Designing a minibinder against a deer galectin

This site posed the problem of covering a largely hydrophobic stretch of beta sheet while accommodating the charged and polar groups around it. The target was a galectin from Cervidae, possibly one domain of a larger protein. All structures and binding outcomes described here were computed rather than measured.

Target sequence: MDSLPIPYHQSVSLTVGYMVKLKANVQCPCGNNPEFVVDFCTGIGEGNSIAFHFRVYTNSAVVMNSFQEGEWQEEKRVFSDLFTPGQPFELRFLVLENGYQVFVNNKSTYLFAHRLPLQSVKMLEVRGDIVLTSVDTL

Starting binder, 68 residues: MDKEKALRIFKEYKEGKLSAEDFIDKTIKFSYHQFGPEPLIAALNGDEESFKEFLKELEKKLEELEKQ

Predicted starting complex, target first:
Amino acid sequence: MDSLPIPYHQSVSLTVGYMVKLKANVQCPCGNNPEFVVDFCTGIGEGNSIAFHFRVYTNSAVVMNSFQEGEWQEEKRVFSDLFTPGQPFELRFLVLENGYQVFVNNKSTYLFAHRLPLQSVKMLEVRGDIVLTSVDTL
Amino acid sequence: MDKEKALRIFKEYKEGKLSAEDFIDKTIKFSYHQFGPEPLIAALNGDEESFKEFLKELEKKLEELEKQ
């Protein structure tokens, strides 16, 4: 079994041009629609902010937001059918001057503008119904 | 910018140790600095012509730097 532990945590230090590449598939069990989350945050746990929250509801939507001072901010919700349970996928998050550019399977799909300084991000977290096979910080 | 890192990765690529995709992925920061975001995004966006053109320009730039 070549999977990483979930929840997955990794220290990061973002600069413009920083790339995170995930190889994974959506865990394919069970009656409910799977969902997973990738968070770029100031740290793990209470008292920390989430600069970029990327949540996938499989065969439904991608939800993007930030969490600041204990509150979720303006939600961006977009229909998505790009994450088929059981099929491998790649996610790339490229840090631009103006935001995070997201690629799903080599297709640029979403741009999330910076709401917190990119330098405040210290941790990457991946959690939920996901089988994570690799994380590369490039 | 890690020019030295990019040159090391280029050497591995020329030695056949990396795919073109891995070469581009591992040199992202260098490429962003050299060419800006738009050519890089186009190359990563699955268009074969954009990918091949970007790879050619990246190879050309790194070959120039090897001679300095």

In the starting model, the binder's second helix placed Glu21 and Asp25 by the target's Lys21 and Arg92, Ile28 on Met19, and Tyr32 against Val16, Gly17 and Leu96. Its third helix brought Ile41 and Leu44 onto the target's Phe103, and the following loop hydrogen-bonded to Asn106 and Ser108. Each step was compared with the template, meaning the best design up to that point.

Against the starting template, E21R+D25A+L40A was predicted to bind far worse, and no reliable pose emerged. The binder's Glu21 and Asp25 had formed salt bridges with the target's basic patch, while Leu40 grazed Leu94. Replacing those acids with arginine and alanine plausibly made the patch repulsive, though no substitution was isolated.

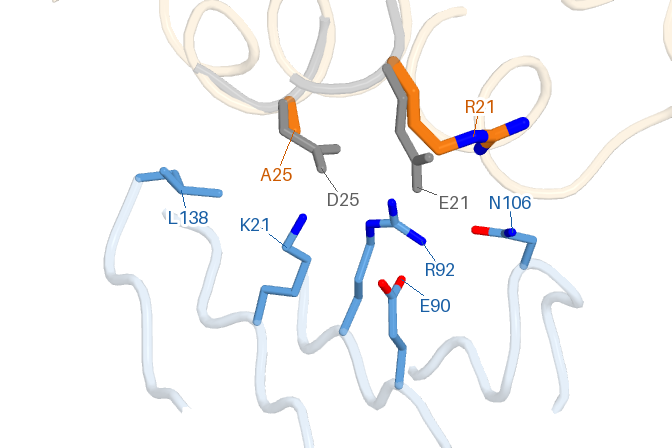
D25A and E21R overlaid on the earlier pose near target Lys21, Glu90 and Arg92, with old side chains gray, new ones orange and target residues blue. The close-ups each come from a single predicted structure, whose polar contacts are dashed; only those that persist from model to model count as bonds in the text.

With S50A, the modelled hold on the target was about the same. Neither side chain made steady contact from the fourth helix. The binder's Asn45 lost its hydrogen bond to the Ser108 side chain at no evident cost, and the template was kept.

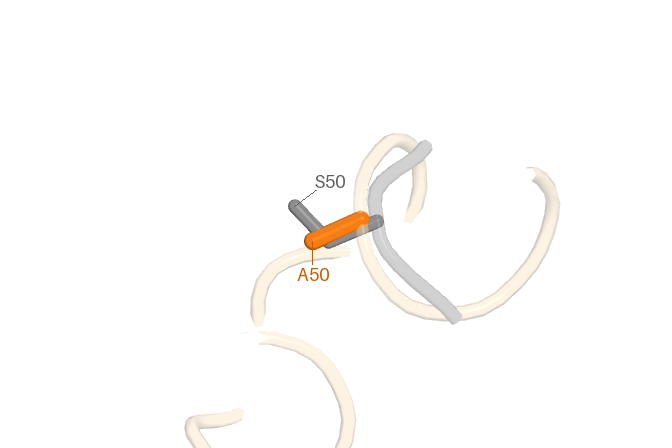
S50A, with no target residue close enough to draw.

For D25L+I28M+K29Q, the computed verdict was strongly unfavorable, with no dependable pose. The replaced residues had touched the target's Lys21, Arg92, Leu138, Met19 and Gly17. Leucine could not reproduce the salt bridges of Asp25, which offered one possible explanation.

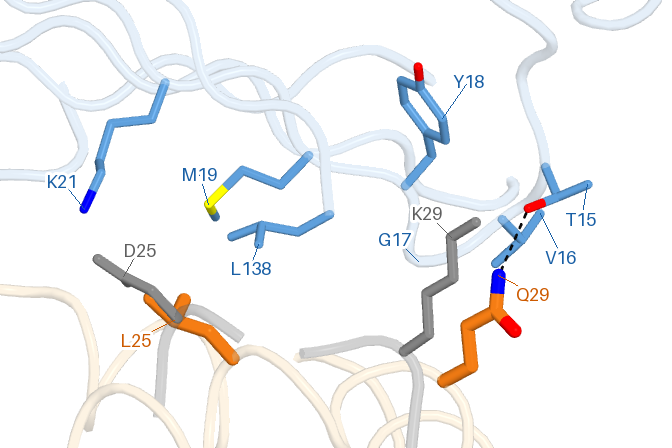
K29Q and D25L near target Gly17, Met19, Lys21 and Leu138.

The E21Q+K26V+K29Y mutant showed greatly diminished predicted binding and could not be placed with confidence. It neutralized an acid paired with the target's Arg92, changed a residue with no steady contact, and put a ring where the binder's Lys29 had met Gly17. Their separate effects were unresolved.

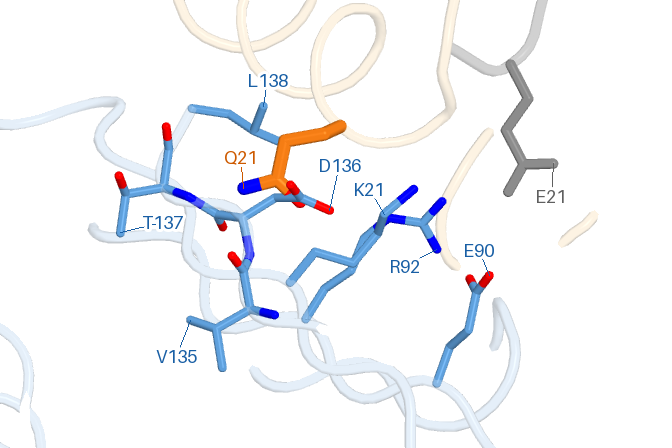
E21Q overlaid on the earlier pose near target Lys21, Glu90 and Arg92.

The consequence of I41L for complex formation was a predicted loss. Leucine still lay against the target's Leu96 and Phe103, but the binder's Glu21 lost its salt bridge to Arg92, Asp25 left Leu138, and Tyr32 lost its hydrogen bond to the Glu97 backbone. New polar contacts from the binder's Asp22 and Leu44 did not compensate. Moving the side-chain branch apparently changed how the whole binder sat.

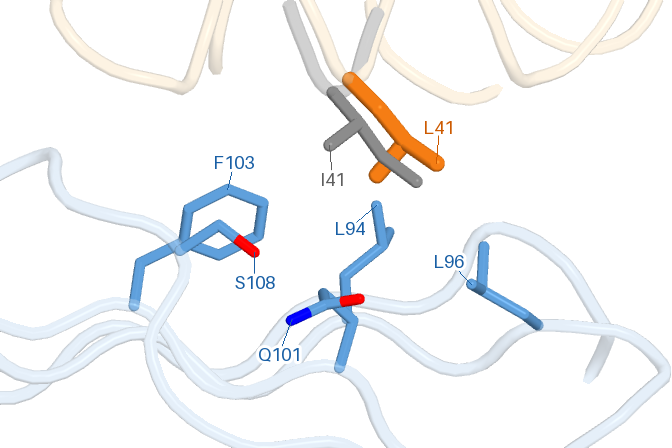
I41L beside target Leu94, Leu96 and Phe103.

Incorporating K26F+K29S+N45D was predicted to boost affinity, and this became the template. The binder's Phe26 reached Leu138, where lysine had made no steady contact, while Ser29 only brushed Gly17. Asp45 kept the hydrogen bonds to the target's Ser108 but no longer rested on Lys107. The binder's Asp25 shifted from Leu138 to Met19, and Ile28 picked up Leu138. Better burial of that leucine may have helped, but the gain belonged to the set.

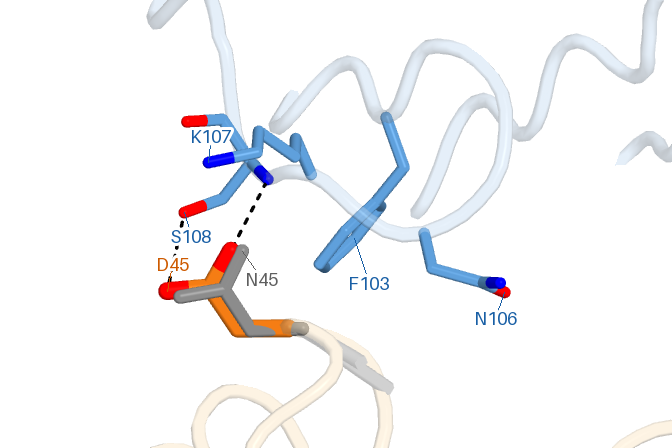
N45D beside target Asn106, Lys107 and Ser108.

Relative to that template, I28V was computed to bind better and was carried forward. Valine retained the contacts with the target's Met19 and Leu138, and the binder's Leu40 now settled against Leu94. Removing one methylene probably let the neighboring helix fit more closely onto the sheet.

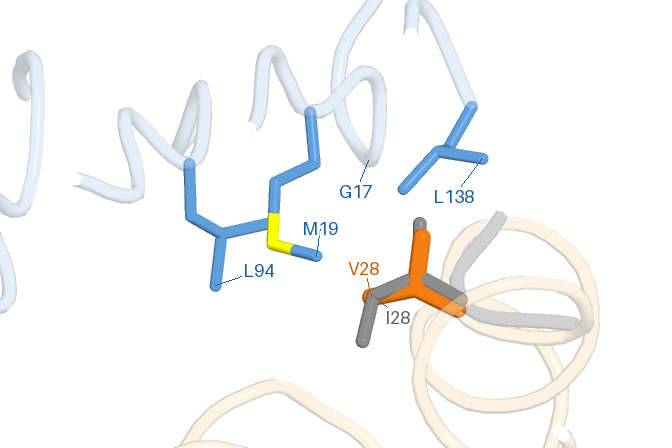
I28V among target Gly17, Met19, Leu94 and Leu138.

With Y32I+P37I+L40F, the predicted hold loosened. The binder's Ile32 touched Leu94 but gave up the tyrosine's contacts with Val16, Gly17, Leu96 and the Glu97 backbone. Ile37 leaned more fully on Leu96 than proline had, and Phe40 extended beyond Leu94 to Met19 and Phe103. Meanwhile, the binder's Val28 left Leu138, Ile41 left Leu96, and His33 lost a hydrogen bond to the Val16 backbone. The new hydrophobic contacts seemed to displace established ones.

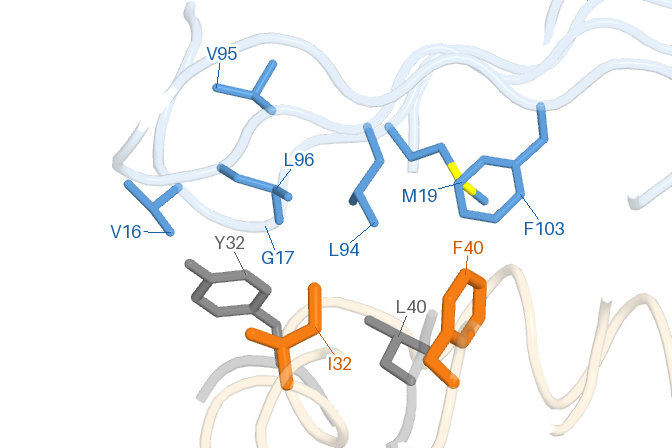
Y32I and L40F near target Val16, Met19, Leu94, Leu96 and Phe103.

The modelled verdict on K5M+F26L+Y32E was strongly unfavorable, and the pose was uncertain. The binder's Lys5 had only skimmed Leu138, but the other substitutions removed the rings covering Leu138 and Leu96. A carboxylate at position 32 was probably a poor match for that nonpolar surface.

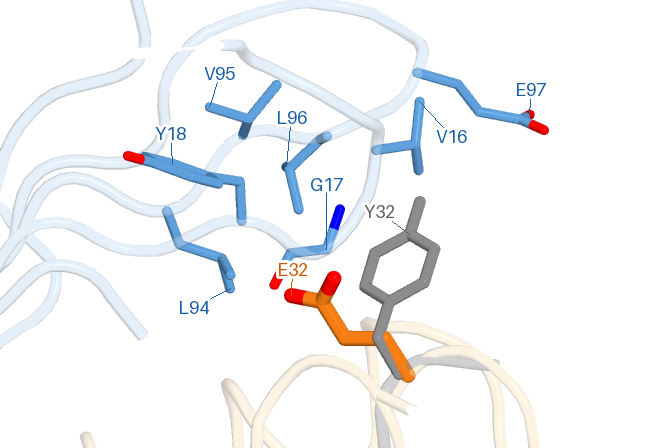
Y32E overlaid on the earlier pose near target Val16, Gly17, Leu96 and Glu97.

In the D25E+F26K+P37D mutant, computed binding was greatly diminished. The binder's Glu25 preserved the salt bridges to Lys21 and Arg92, but Lys26 scarcely reached Leu138, and Asp37 pressed a charge against Leu96. The binder's Val28 and Leu40 also lost Leu138 and Leu94, respectively. Intact ion pairs apparently could not offset poorer hydrophobic packing.

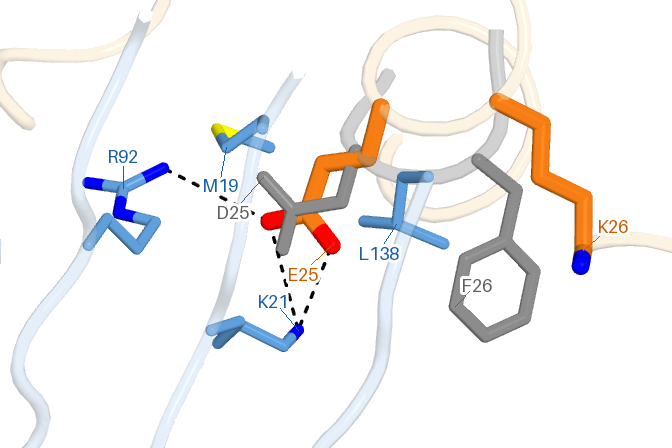
D25E and F26K near target Met19, Lys21, Arg92 and Leu138.

V28M+D45N+G46F brought a large predicted loss in complex formation, leaving no trustworthy pose. It lengthened the side chain facing the target's Met19 and restored the original asparagine by Ser108. It also replaced the binder's Gly46, whose backbone had bonded to that of Asn106. Phenylalanine may not have tolerated the loop geometry that glycine allowed.

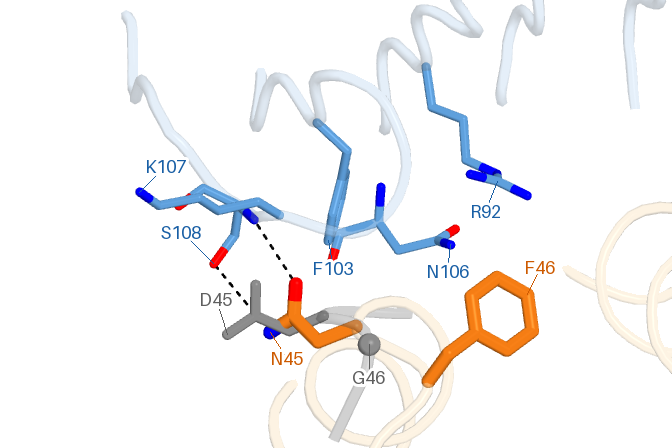
D45N and G46F near target Phe103, Asn106, Lys107 and Ser108.

Introducing K5Y+L40I+L44I was expected to reduce affinity. The binder's Tyr5 made no steady contact, Ile40 weakened the contact with Leu94, and Ile44 kept Phe103 while adding Arg92. The binder's Val28, His33 and Ile41 again lost Leu138, Val16 and Leu96, respectively, suggesting that the beta-branched replacements disturbed the fit of the helices.

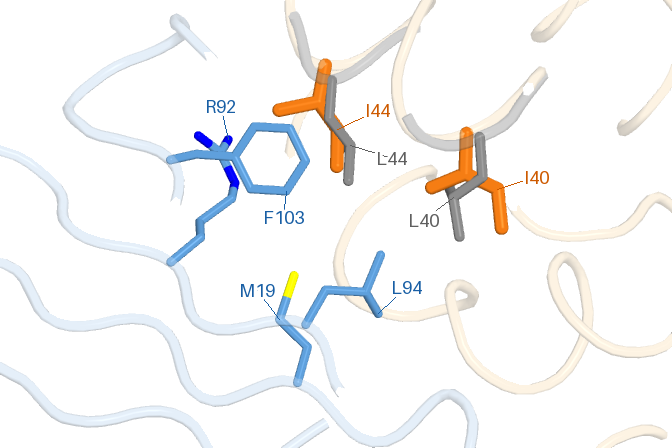
L44I and L40I near target Met19, Arg92, Leu94 and Phe103.

Compared with the template, D25E+L40G+D45Y was predicted to be far worse and yielded no convincing pose. It lengthened the acid facing the target's Lys21 and Arg92, removed the side chain covering Leu94, and put a ring in place of the aspartate bonded to Ser108. Glycine may also have destabilized the third helix.

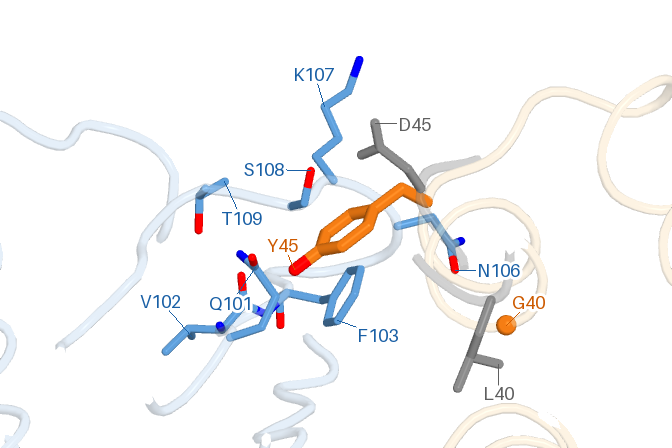
D45Y and L40G overlaid on the earlier pose near target Phe103, Asn106 and Ser108.

With M1S+A20D+D45S, the modelled hold tightened, and the variant became the template. Binder positions 1 and 20 had no steady target contact before or after. Ser45 gave up the hydrogen bonds to Ser108 and only lightly touched the target there, while the binder's Ile41 gained Gln101. The contacts did not clearly explain the improvement, but those hydrogen bonds appeared dispensable.

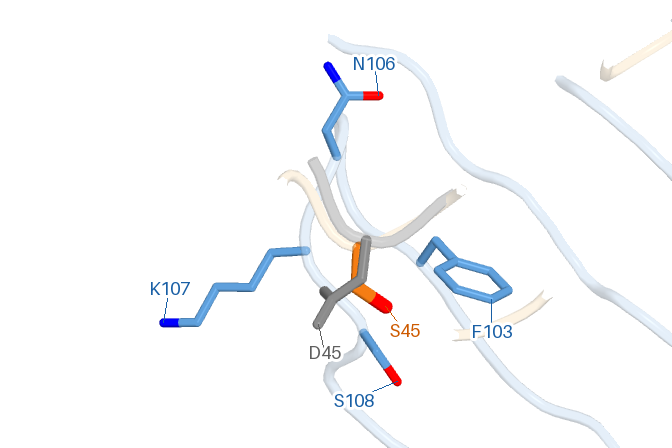
D45S beside target Phe103, Asn106, Lys107 and Ser108.

For E21Q+S29Q+I41M, the predicted verdict was strongly unfavorable, with no settled pose. The binder lost an acid paired with Lys21 and Arg92, gained bulk beside Gly17, and exchanged the isoleucine on Leu96, Gln101 and Phe103 for flexible methionine. The earlier I41L result made position 41 a reasonable suspect.

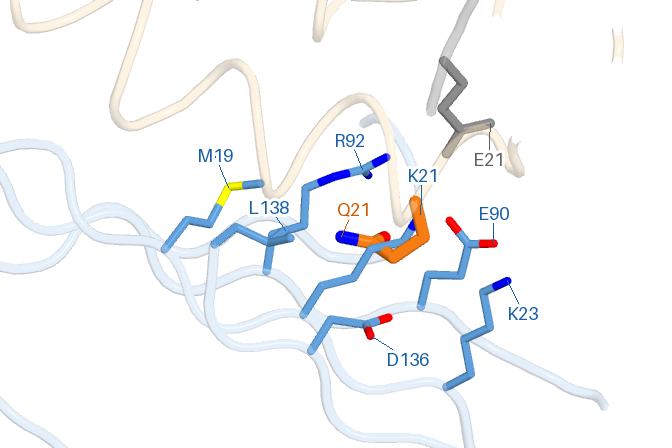
E21Q overlaid on the earlier pose near target Lys21, Glu90 and Arg92.

The E21A mutant roughly preserved predicted binding and was not adopted. Alanine gave up the salt bridges to the target's Lys21 and Arg92, but also removed a like charge near Glu90. The binder's Asp22 took up Lys21, while Ile41 lost Gln101. These changes may have balanced, so loss of the Glu21 charge alone was unlikely to explain the earlier setbacks.

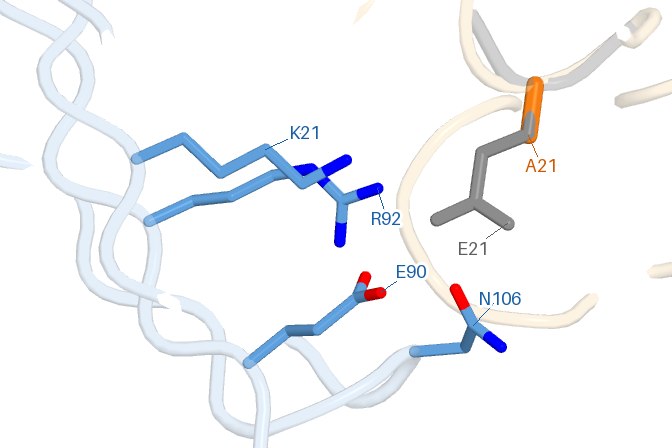
E21A near target Lys21, Glu90 and Arg92.

S29V+P37F+S45Y caused a large computed loss in complex formation, and no pose was credible. Each substitution enlarged a binder residue that had only grazed the target, at Gly17, Leu96 and around Ser108, respectively. Crowding was a plausible cause.

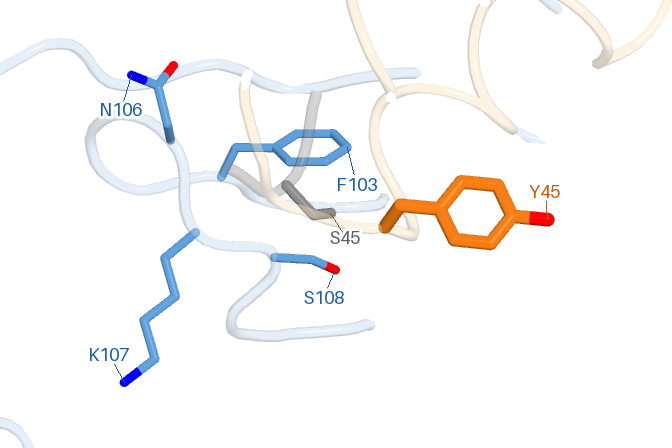
S45Y overlaid on the earlier pose near target Phe103, Asn106, Lys107 and Ser108.

The best design overall carried M1S+A20D+K26F+I28V+K29S+N45S. It was predicted to bind far better than the starting binder, with a confidently modelled interface.

Final binder: SDKEKALRIFKEYKEGKLSDEDFIDFTVSFSYHQFGPEPLIAALSGDEESFKEFLKELEKKLEELEKQ

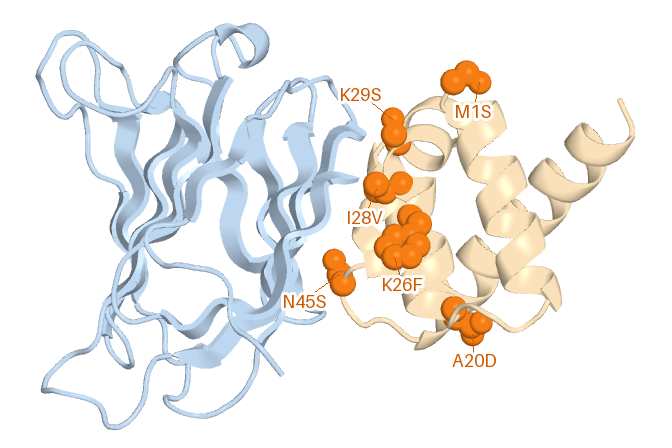
The final complex, with the target pale blue, the binder pale orange and side chains that differ from the start as orange spheres.

The predictions favored closely fitted hydrophobic side chains on the binder: Val28 on the target's Met19 and Leu138, Phe26 on Leu138, Leu40 on Leu94, Ile41 on Leu96 and Phe103, and Leu44 on Phe103. Single substitutions directly supported only Val28 and Ile41, so the other preferences were inferred from combinations and contacts. At the edges, the favored binder kept Asp25 against Lys21 and Arg92, Tyr32 over Leu96, His33 bonded to the Val16 backbone, and Gly46 against Asn106. Small polar residues suited positions 29 and 45, while Glu21 could give way to alanine. The predictions disfavored combinations that changed Asp25 or Tyr32, reshaped the third helix's hydrophobic residues, placed charge against Leu96, or added bulk at positions 28, 29, 37, 45 and 46.